# Shaping a minibinder for ribosomal protein uL24

Our target was uL24, a protein of the bacterial large ribosomal subunit: MRIKRGDEVEIISGKDKGKRGRVLHAYPQVNKVLVEGLNIIVKHQKPRQSGKTGRSGVQQLQEGGRIEKPAPLFVPKVMIVCPHCNRPTRVGYSYQEGEGKPAQRKRRNCKHPECGQTLD

We began with this 66-residue minibinder: RSAIVREGEYIARNIGDSKEDAILLTKSNMYLMSQVSDDSDDYDELDDIHTHAFARYLDEGIINPQ

The predicted pose of the binder on its target:
Amino acid sequence: MRIKRGDEVEIISGKDKGKRGRVLHAYPQVNKVLVEGLNIIVKHQKPRQSGKTGRSGVQQLQEGGRIEKPAPLFVPKVMIVCPHCNRPTRVGYSYQEGEGKPAQRKRRNCKHPECGQTLD
Amino acid sequence: RSAIVREGEYIARNIGDSKEDAILLTKSNMYLMSQVSDDSDDYDELDDIHTHAFARYLDEGIINPQ
């Protein structure tokens, strides 16, 4: 997955198209990223009974309600914003010269020809 | 409601509670969304359906951030 935690991204499809935010978390198993302040869902938290209180009962039924929280977006719905040219870009890979395994030398770069700078 | 959105709802309602099921839900929804324009109401509805179904996997710790 090309997108990492801390990248700035722009949403390119759906309700939040054109908006930008920073990646808080990545979920490679499901090809999704969590973007700060974007893709907000409403979740109805159901009341819950306390499961751990013996006789004391200090923790009662937890109140439910309407909760708004960000939900992960599919990676194809976002593009990384290059910090150098400030445009959404596809990510290329380049290998840094040096010693070590190829995976350790791989760097992400901006694919705009006038920029081409590393995103790492 | 279009037929493709009804299919997405059916999948989300009948999907199980495992990590493998979360992956299957994700793949199924991405396939359905690829069949409609990203500017369409069907795209937005499919996205909403999957997002709400997926939130449970996160809350239960079945899918975790890196």
């Amino acid at each position: 997955m090309r997108i990492k935690r801390g990248d700035e991204v722009e949403i390119i499809s759906g309700k939040d198209k054109g908006k930008r935010g920073r990646v808080l978390h990545a979920y490679p198993q499901v090809n999704k990223v969590l973007v700060e302040g974007l893709n907000i869902i409403v979740k109805h938290q159901k009341p819950r009974q306390s499961g751990k209180t013996g006789r004391s009962g200090v923790q009662q039924l937890q109140e439910g309600g309407r909760i708004e929280k960000p939900a992960p977006l599919f990676v194809p719905k976002v593009m990384i914003v290059c910090p150098h040219c400030n445009r959404p870009t596809r990510v290329g890979y380049s290998y840094q010269e040096g010693e070590g395994k190829p995976a350790q030398r791989k760097r992400r770069n901006c694919k705009h020809p006038e920029c081409g700078q590393t995103l790492d | 409601r279009s037929a493709i959105v009804r299919e997405g709802e059916y999948i989300a309602r009948n999907i199980g509670d495992s990590k493998e099921d979360a992956i299957l839900l994700t793949k199924s929804n991405m396939y359905l969304m690829s069949q409609v324009s990203d500017d369409s109401d069907d795209y937005d509805e499919l996205d909403d359906i999957h997002t709400h179904a997926f939130a449970r996997y996160l809350d239960e710790g079945i899918i975790n951030p890196q």

The site combined a nonpolar patch, formed by target Y27, V30, P72 and F74, with nearby I41 and the lysines K32, K43, K69 and K77. The binder met it with helices 2 and 3 and its C-terminal tail.

Nothing was measured at the bench; structures and binding effects alike were computed. Each step mutated the best design so far, which we call the parent.

## 1. D59Q

We start in binder helix 3, where D59 formed salt bridges with target K43 and K69. With glutamine there, the design ranked lower and was set aside. It could not be placed reliably on the target, but the likely cost was the negative charge facing those lysines.

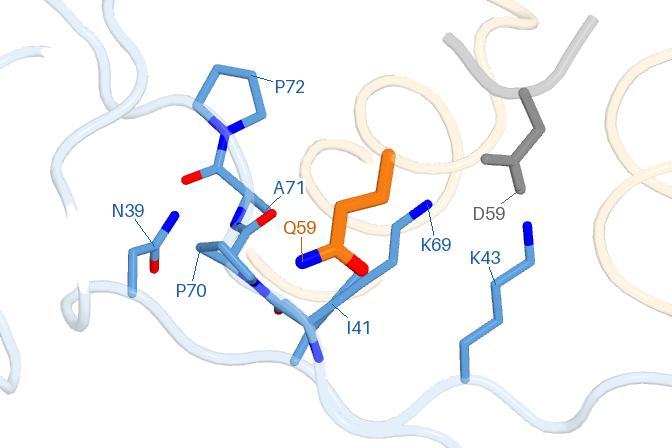
D59Q laid onto the parent's pose near target K43 and K69, with the old side chain gray, the new one orange and target residues blue. Throughout, dashed lines are the polar contacts of just the one model drawn; some don't hold up in repeat predictions, and the text doesn't count them.

## 2. D38S/T51L

D38, in a binder loop, grazed target S13, while T51 in helix 3 rested against target I41. Predicted binding was far weaker. No dependable pose emerged, and we could not divide the blame between the mutations.

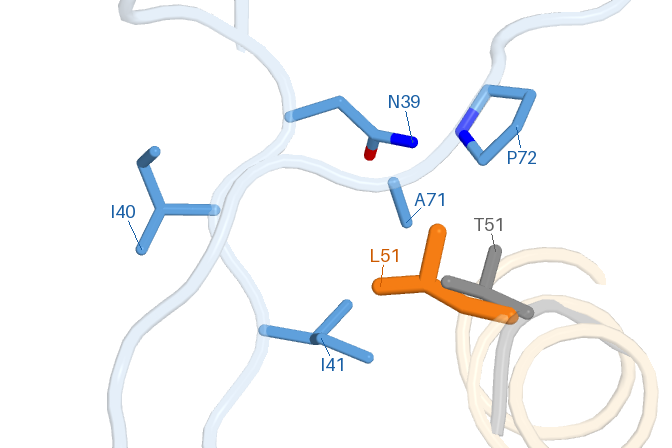
T51L overlaid on the parent's pose, beside target N39, I41 and A71.

## 3. A22S

In helix 2, A22 only brushed target V30. Serine was predicted to be highly damaging and left the binding mode uncertain. So faint a contact hardly explained that; perhaps the more polar, less helix-friendly residue disturbed the binder's own fold.

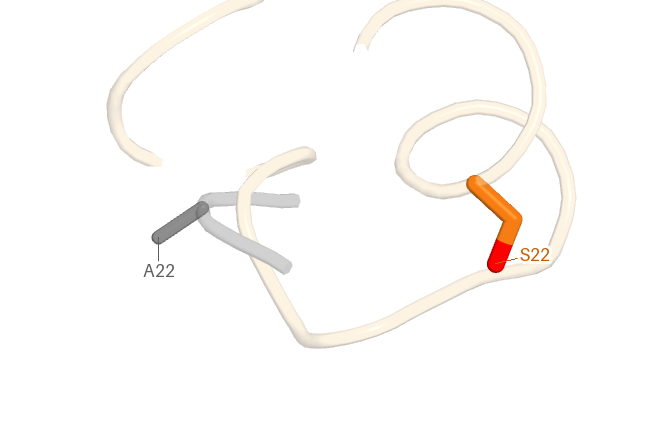
A22S on the parent's pose, with no target residue near enough to draw.

## 4. D38E

Back in the loop, D38 just reached target S13. With glutamate, the design ranked far higher and became the parent. E38 now packed against S13, as did binder Y43. The extra methylene probably supplied useful reach while preserving the charge.

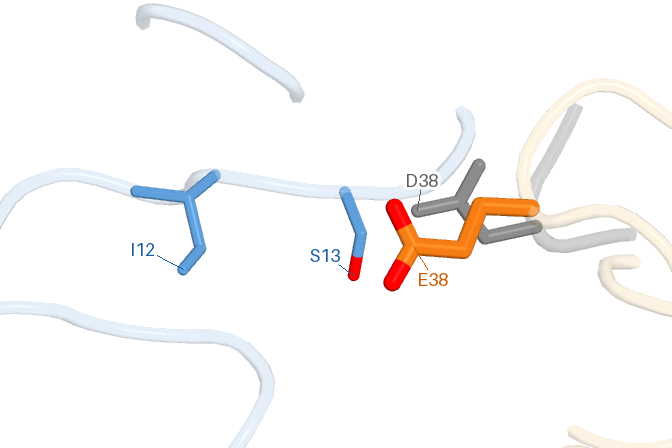
D38E beside target I12 and S13.

## 5. H52Y

H52 in helix 3 lay against target I41. The predicted effect of tyrosine was negative. Y52 still met I41, and binder D48 gained a salt bridge to target K15, but binder E38 and Y43 lost their packing on S13. The larger ring may have shifted the binder away from that edge.

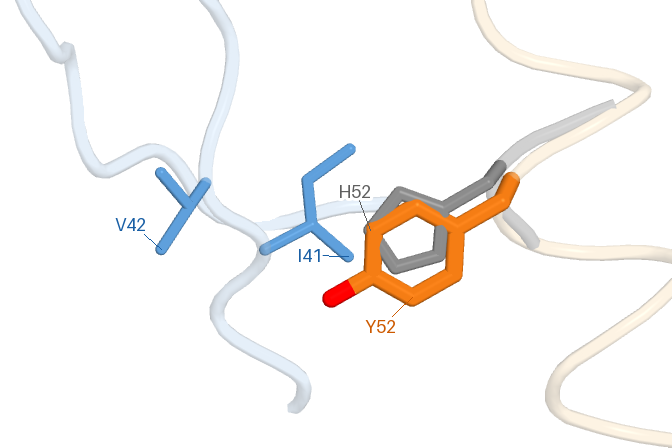
H52Y next to target I41 and V42.

## 6. D59E/Q66Y

D59 paired with target K43 and K69; Q66, ending the tail, touched target P28 and hydrogen-bonded to A26, backbone to backbone. Together, the mutations were predicted to destabilize the complex severely.

Those interactions survived, and Y66 added a backbone hydrogen bond to target R5. However, binder Y43 lost packing on target S13 and G14, and binder K19 on Q29. These distant losses may have mattered, though neither mutation was isolated here.

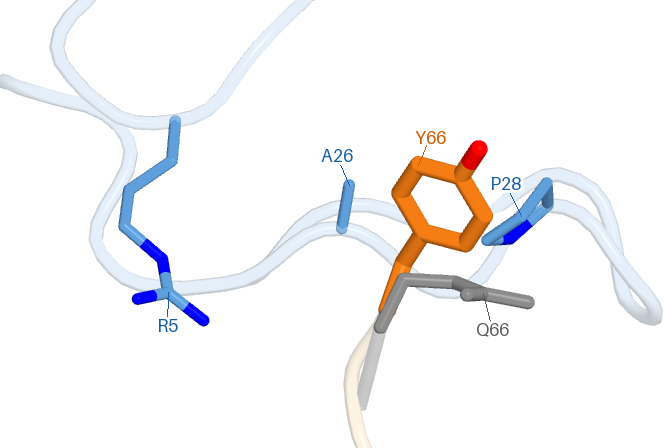
Q66Y among target R5, A26 and P28.

## 7. N29H/Q66M

N29 in helix 2 skimmed target F74, and Q66 held target A26 and P28. The pair was predicted to be tolerated, with no real gain, so the parent stayed. H29 found no lasting contact, while M66 kept those of glutamine, plausibly because a backbone hydrogen bond needs no particular side chain.

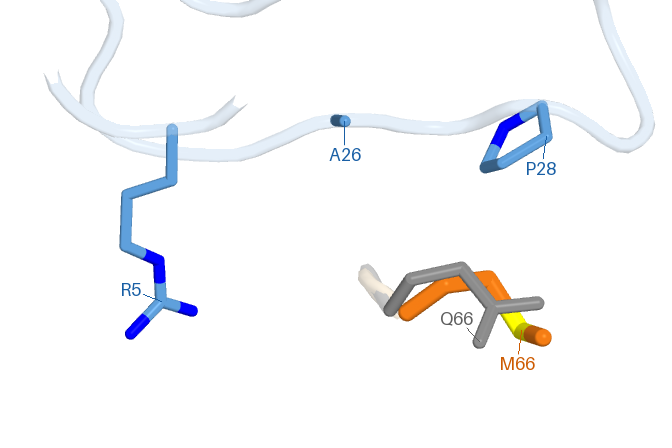
Q66M with target R5, A26 and P28.

## 8. D59G

This step took the side chain off D59, the partner of target K43 and K69. The design ranked far lower. G59 made no persistent contact, so the lost salt bridges were a likely cause, perhaps compounded by glycine's tendency to loosen helices.

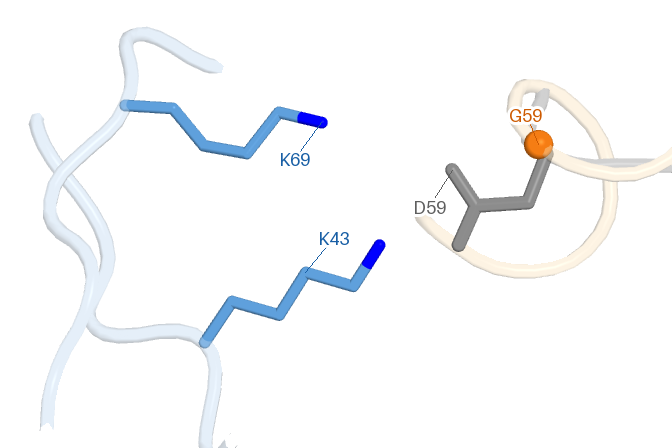
D59G opposite target K43 and K69.

## 9. E38Y

The parent's loop residue E38 sat against target S13. Tyrosine made predicted binding much weaker. Y38 only grazed target S13 and P76, and binder Y43 lost its hydrogen bond to S13. Apparently, a bulky neutral ring could not stand in for a flexible acid.

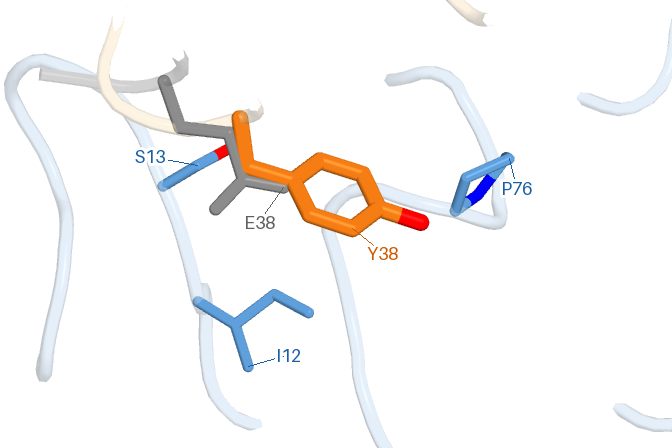
E38Y near target I12, S13 and P76.

## 10. F54W/D59E

In helix 3, F54 nestled against target V30 and K32, while D59 bridged K43 and K69. The predicted effect was strongly negative. Both new residues kept the same partners, so the contacts offered no explanation.

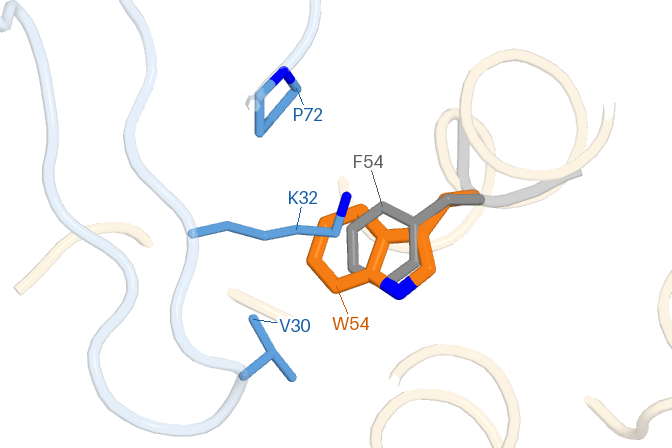
F54W beside target V30, K32 and P72.

## 11. T51D

We returned to T51, which leaned on target I41. Aspartate was predicted to be advantageous and was carried forward alongside E38. D51 kept I41, added packing against target A71 and hydrogen-bonded to N39. Its carboxylate, a good acceptor, probably suited this polar spot beside the nonpolar surface.

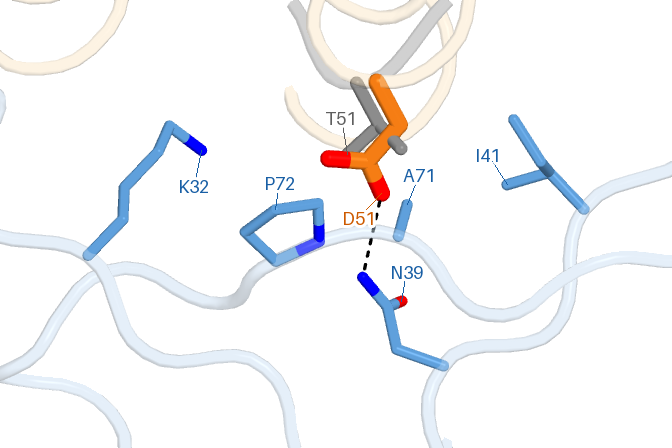
T51D among target N39, I41 and A71.

## 12. D51N/I63E

D51 now engaged target N39, I41 and A71, and I63 in the tail covered target Y27 and V30. The double mutant ranked far below the parent and had no trustworthy pose. A charge on that nonpolar patch could have been costly, as could losing the carboxylate at binder position 51.

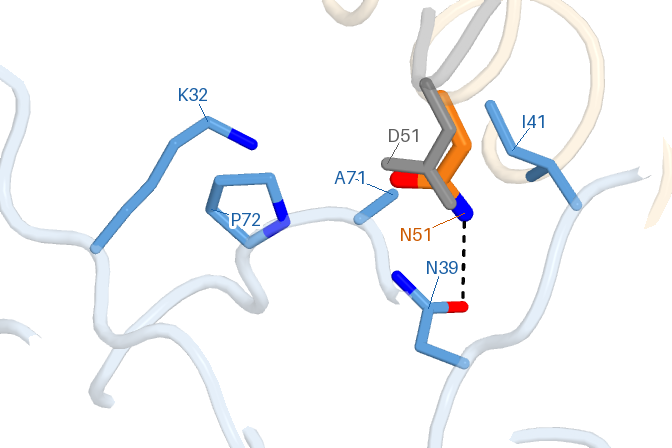
D51N with target N39, I41 and A71.

## 13. D47I/I63F

D47 in helix 3 formed a salt bridge with target K77, while I63 lay on Y27 and V30. Predicted binding fell sharply, and the binder's placement became unclear. Isoleucine could not supply that charge pair, and phenylalanine may have crowded the tail; either could have been responsible.

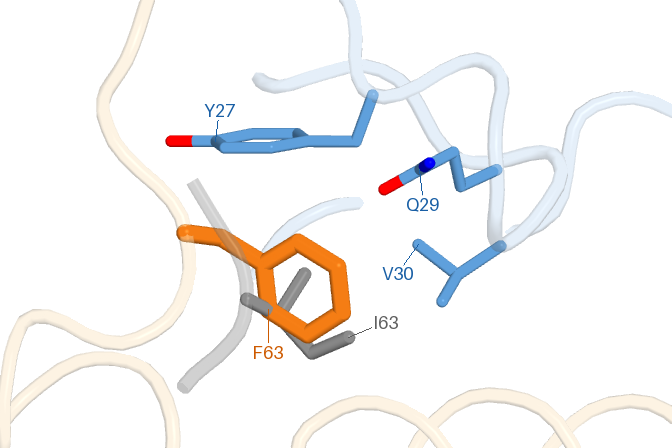
I63F near target Y27, Q29 and V30.

## 14. I23V/P65I

I23 in helix 2 made glancing contact with target Q29 and V30; P65 in the tail rested on target H25 and Y27. The combination was predicted to be very damaging. Without a reliable pose, we could only guess that the tail needed proline's rigid ring, or the fold needed isoleucine's bulk.

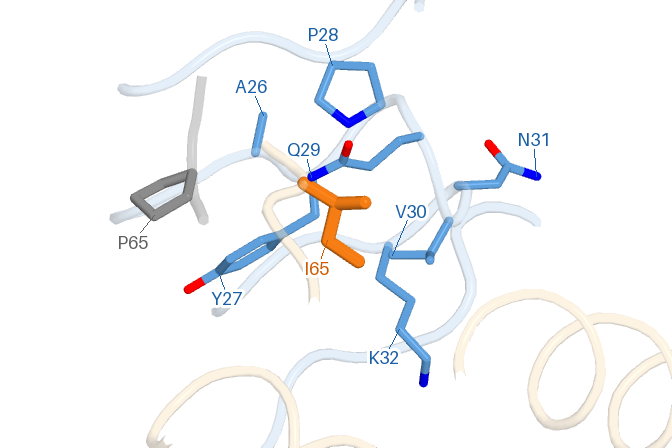
P65I superimposed on the parent's pose, near target A26, Y27 and P28.

## 15. D59E

Here we lengthened D59, still paired with target K43 and K69, on its own. The ranking was essentially unchanged, and the parent was retained. E59 bridged only K69, suggesting that charge mattered more than exact geometry. This also cast suspicion on Q66Y and F54W in steps 6 and 10, although their parent lacked D51.

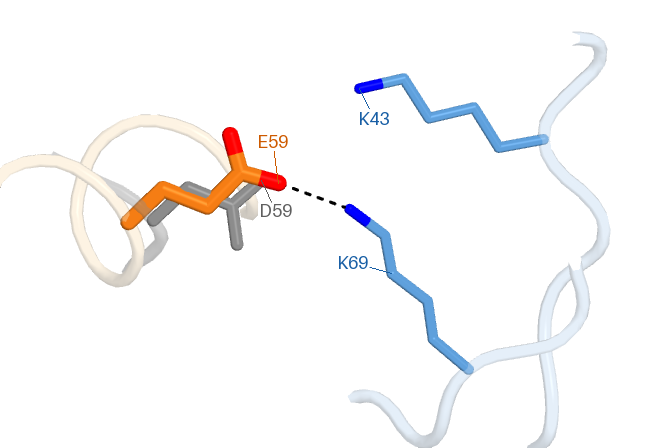
D59E facing target K43 and K69.

## 16. D44N/A55D

Both of these helix 3 residues made only light contact, D44 with target G14 and K15, and A55 with target I41 and K69. The mutations were predicted to stabilize the complex, and both entered the parent.

N44 remained peripheral, whereas D55 packed against I41 and K69 and formed salt bridges with K43 and K69. Another acid facing those lysines was a plausible reason, but neither mutation was tried alone.

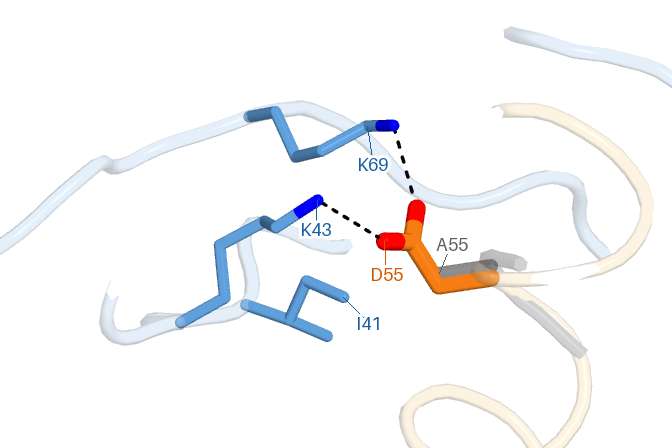
A55D beside target I41, K43 and K69.

## 17. N64K

In the tail, N64 lay at the fringe of target Y27 and Q29. Lysine ranked far lower and gave no convincing pose. The sparse contacts did not explain this, though added positive charge may have been unwelcome near so basic a target.

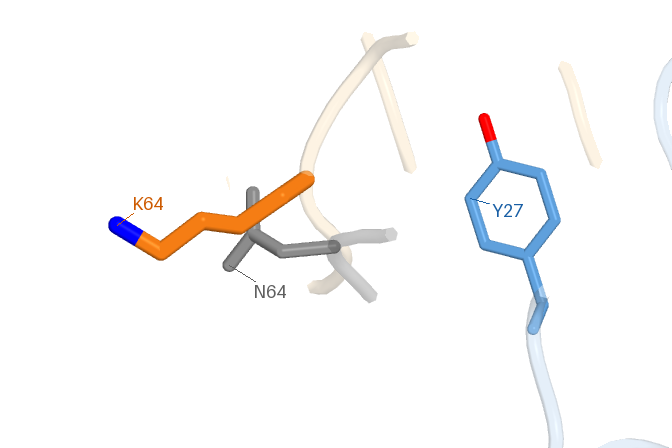
N64K placed on the parent's pose, next to target Y27.

## What the predictions favored

The best design came from step 16, carried D38E/D44N/T51D/A55D and ranked far higher than the start: RSAIVREGEYIARNIGDSKEDAILLTKSNMYLMSQVSEDSDDYNELDDIHDHAFDRYLDEGIINPQ

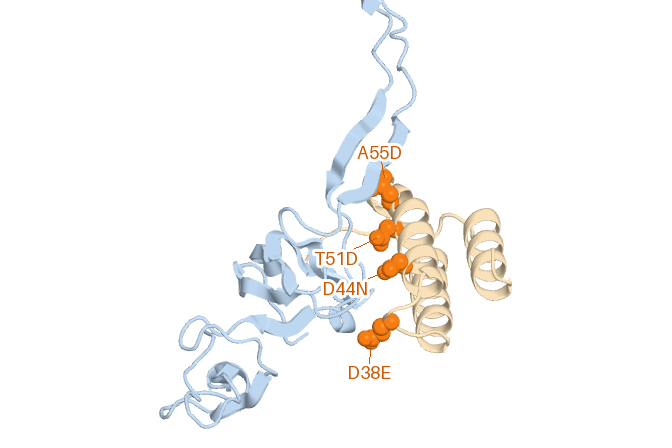
The whole final complex, with the target pale blue, the binder pale orange and side chains that differ from the start as orange spheres.

So what did this target want? The modelled interface had a largely nonpolar center: binder T26, M30, M33 and H50 gathered around target F74, F54 covered V30 and K32, L58 met Y27 and P72, and H52 lay on I41. In the tail, I63 and P65 rested on target Y27, while the backbone of residue 66 held A26.

Around that center, the predictions favored well-placed acids on the binder: D55 and either aspartate or glutamate at 59 for target K43 and K69, D47 for K77, D51 for N39, and the longer E38, alongside Y43, for S13.

They argued against removing the charge at binder position 59, and against tyrosine at 38 or 52, serine at 22 and lysine at 64. Larger aromatics at 54 and 66 and replacements of I63 or P65 also looked risky, although that evidence came only from paired mutations.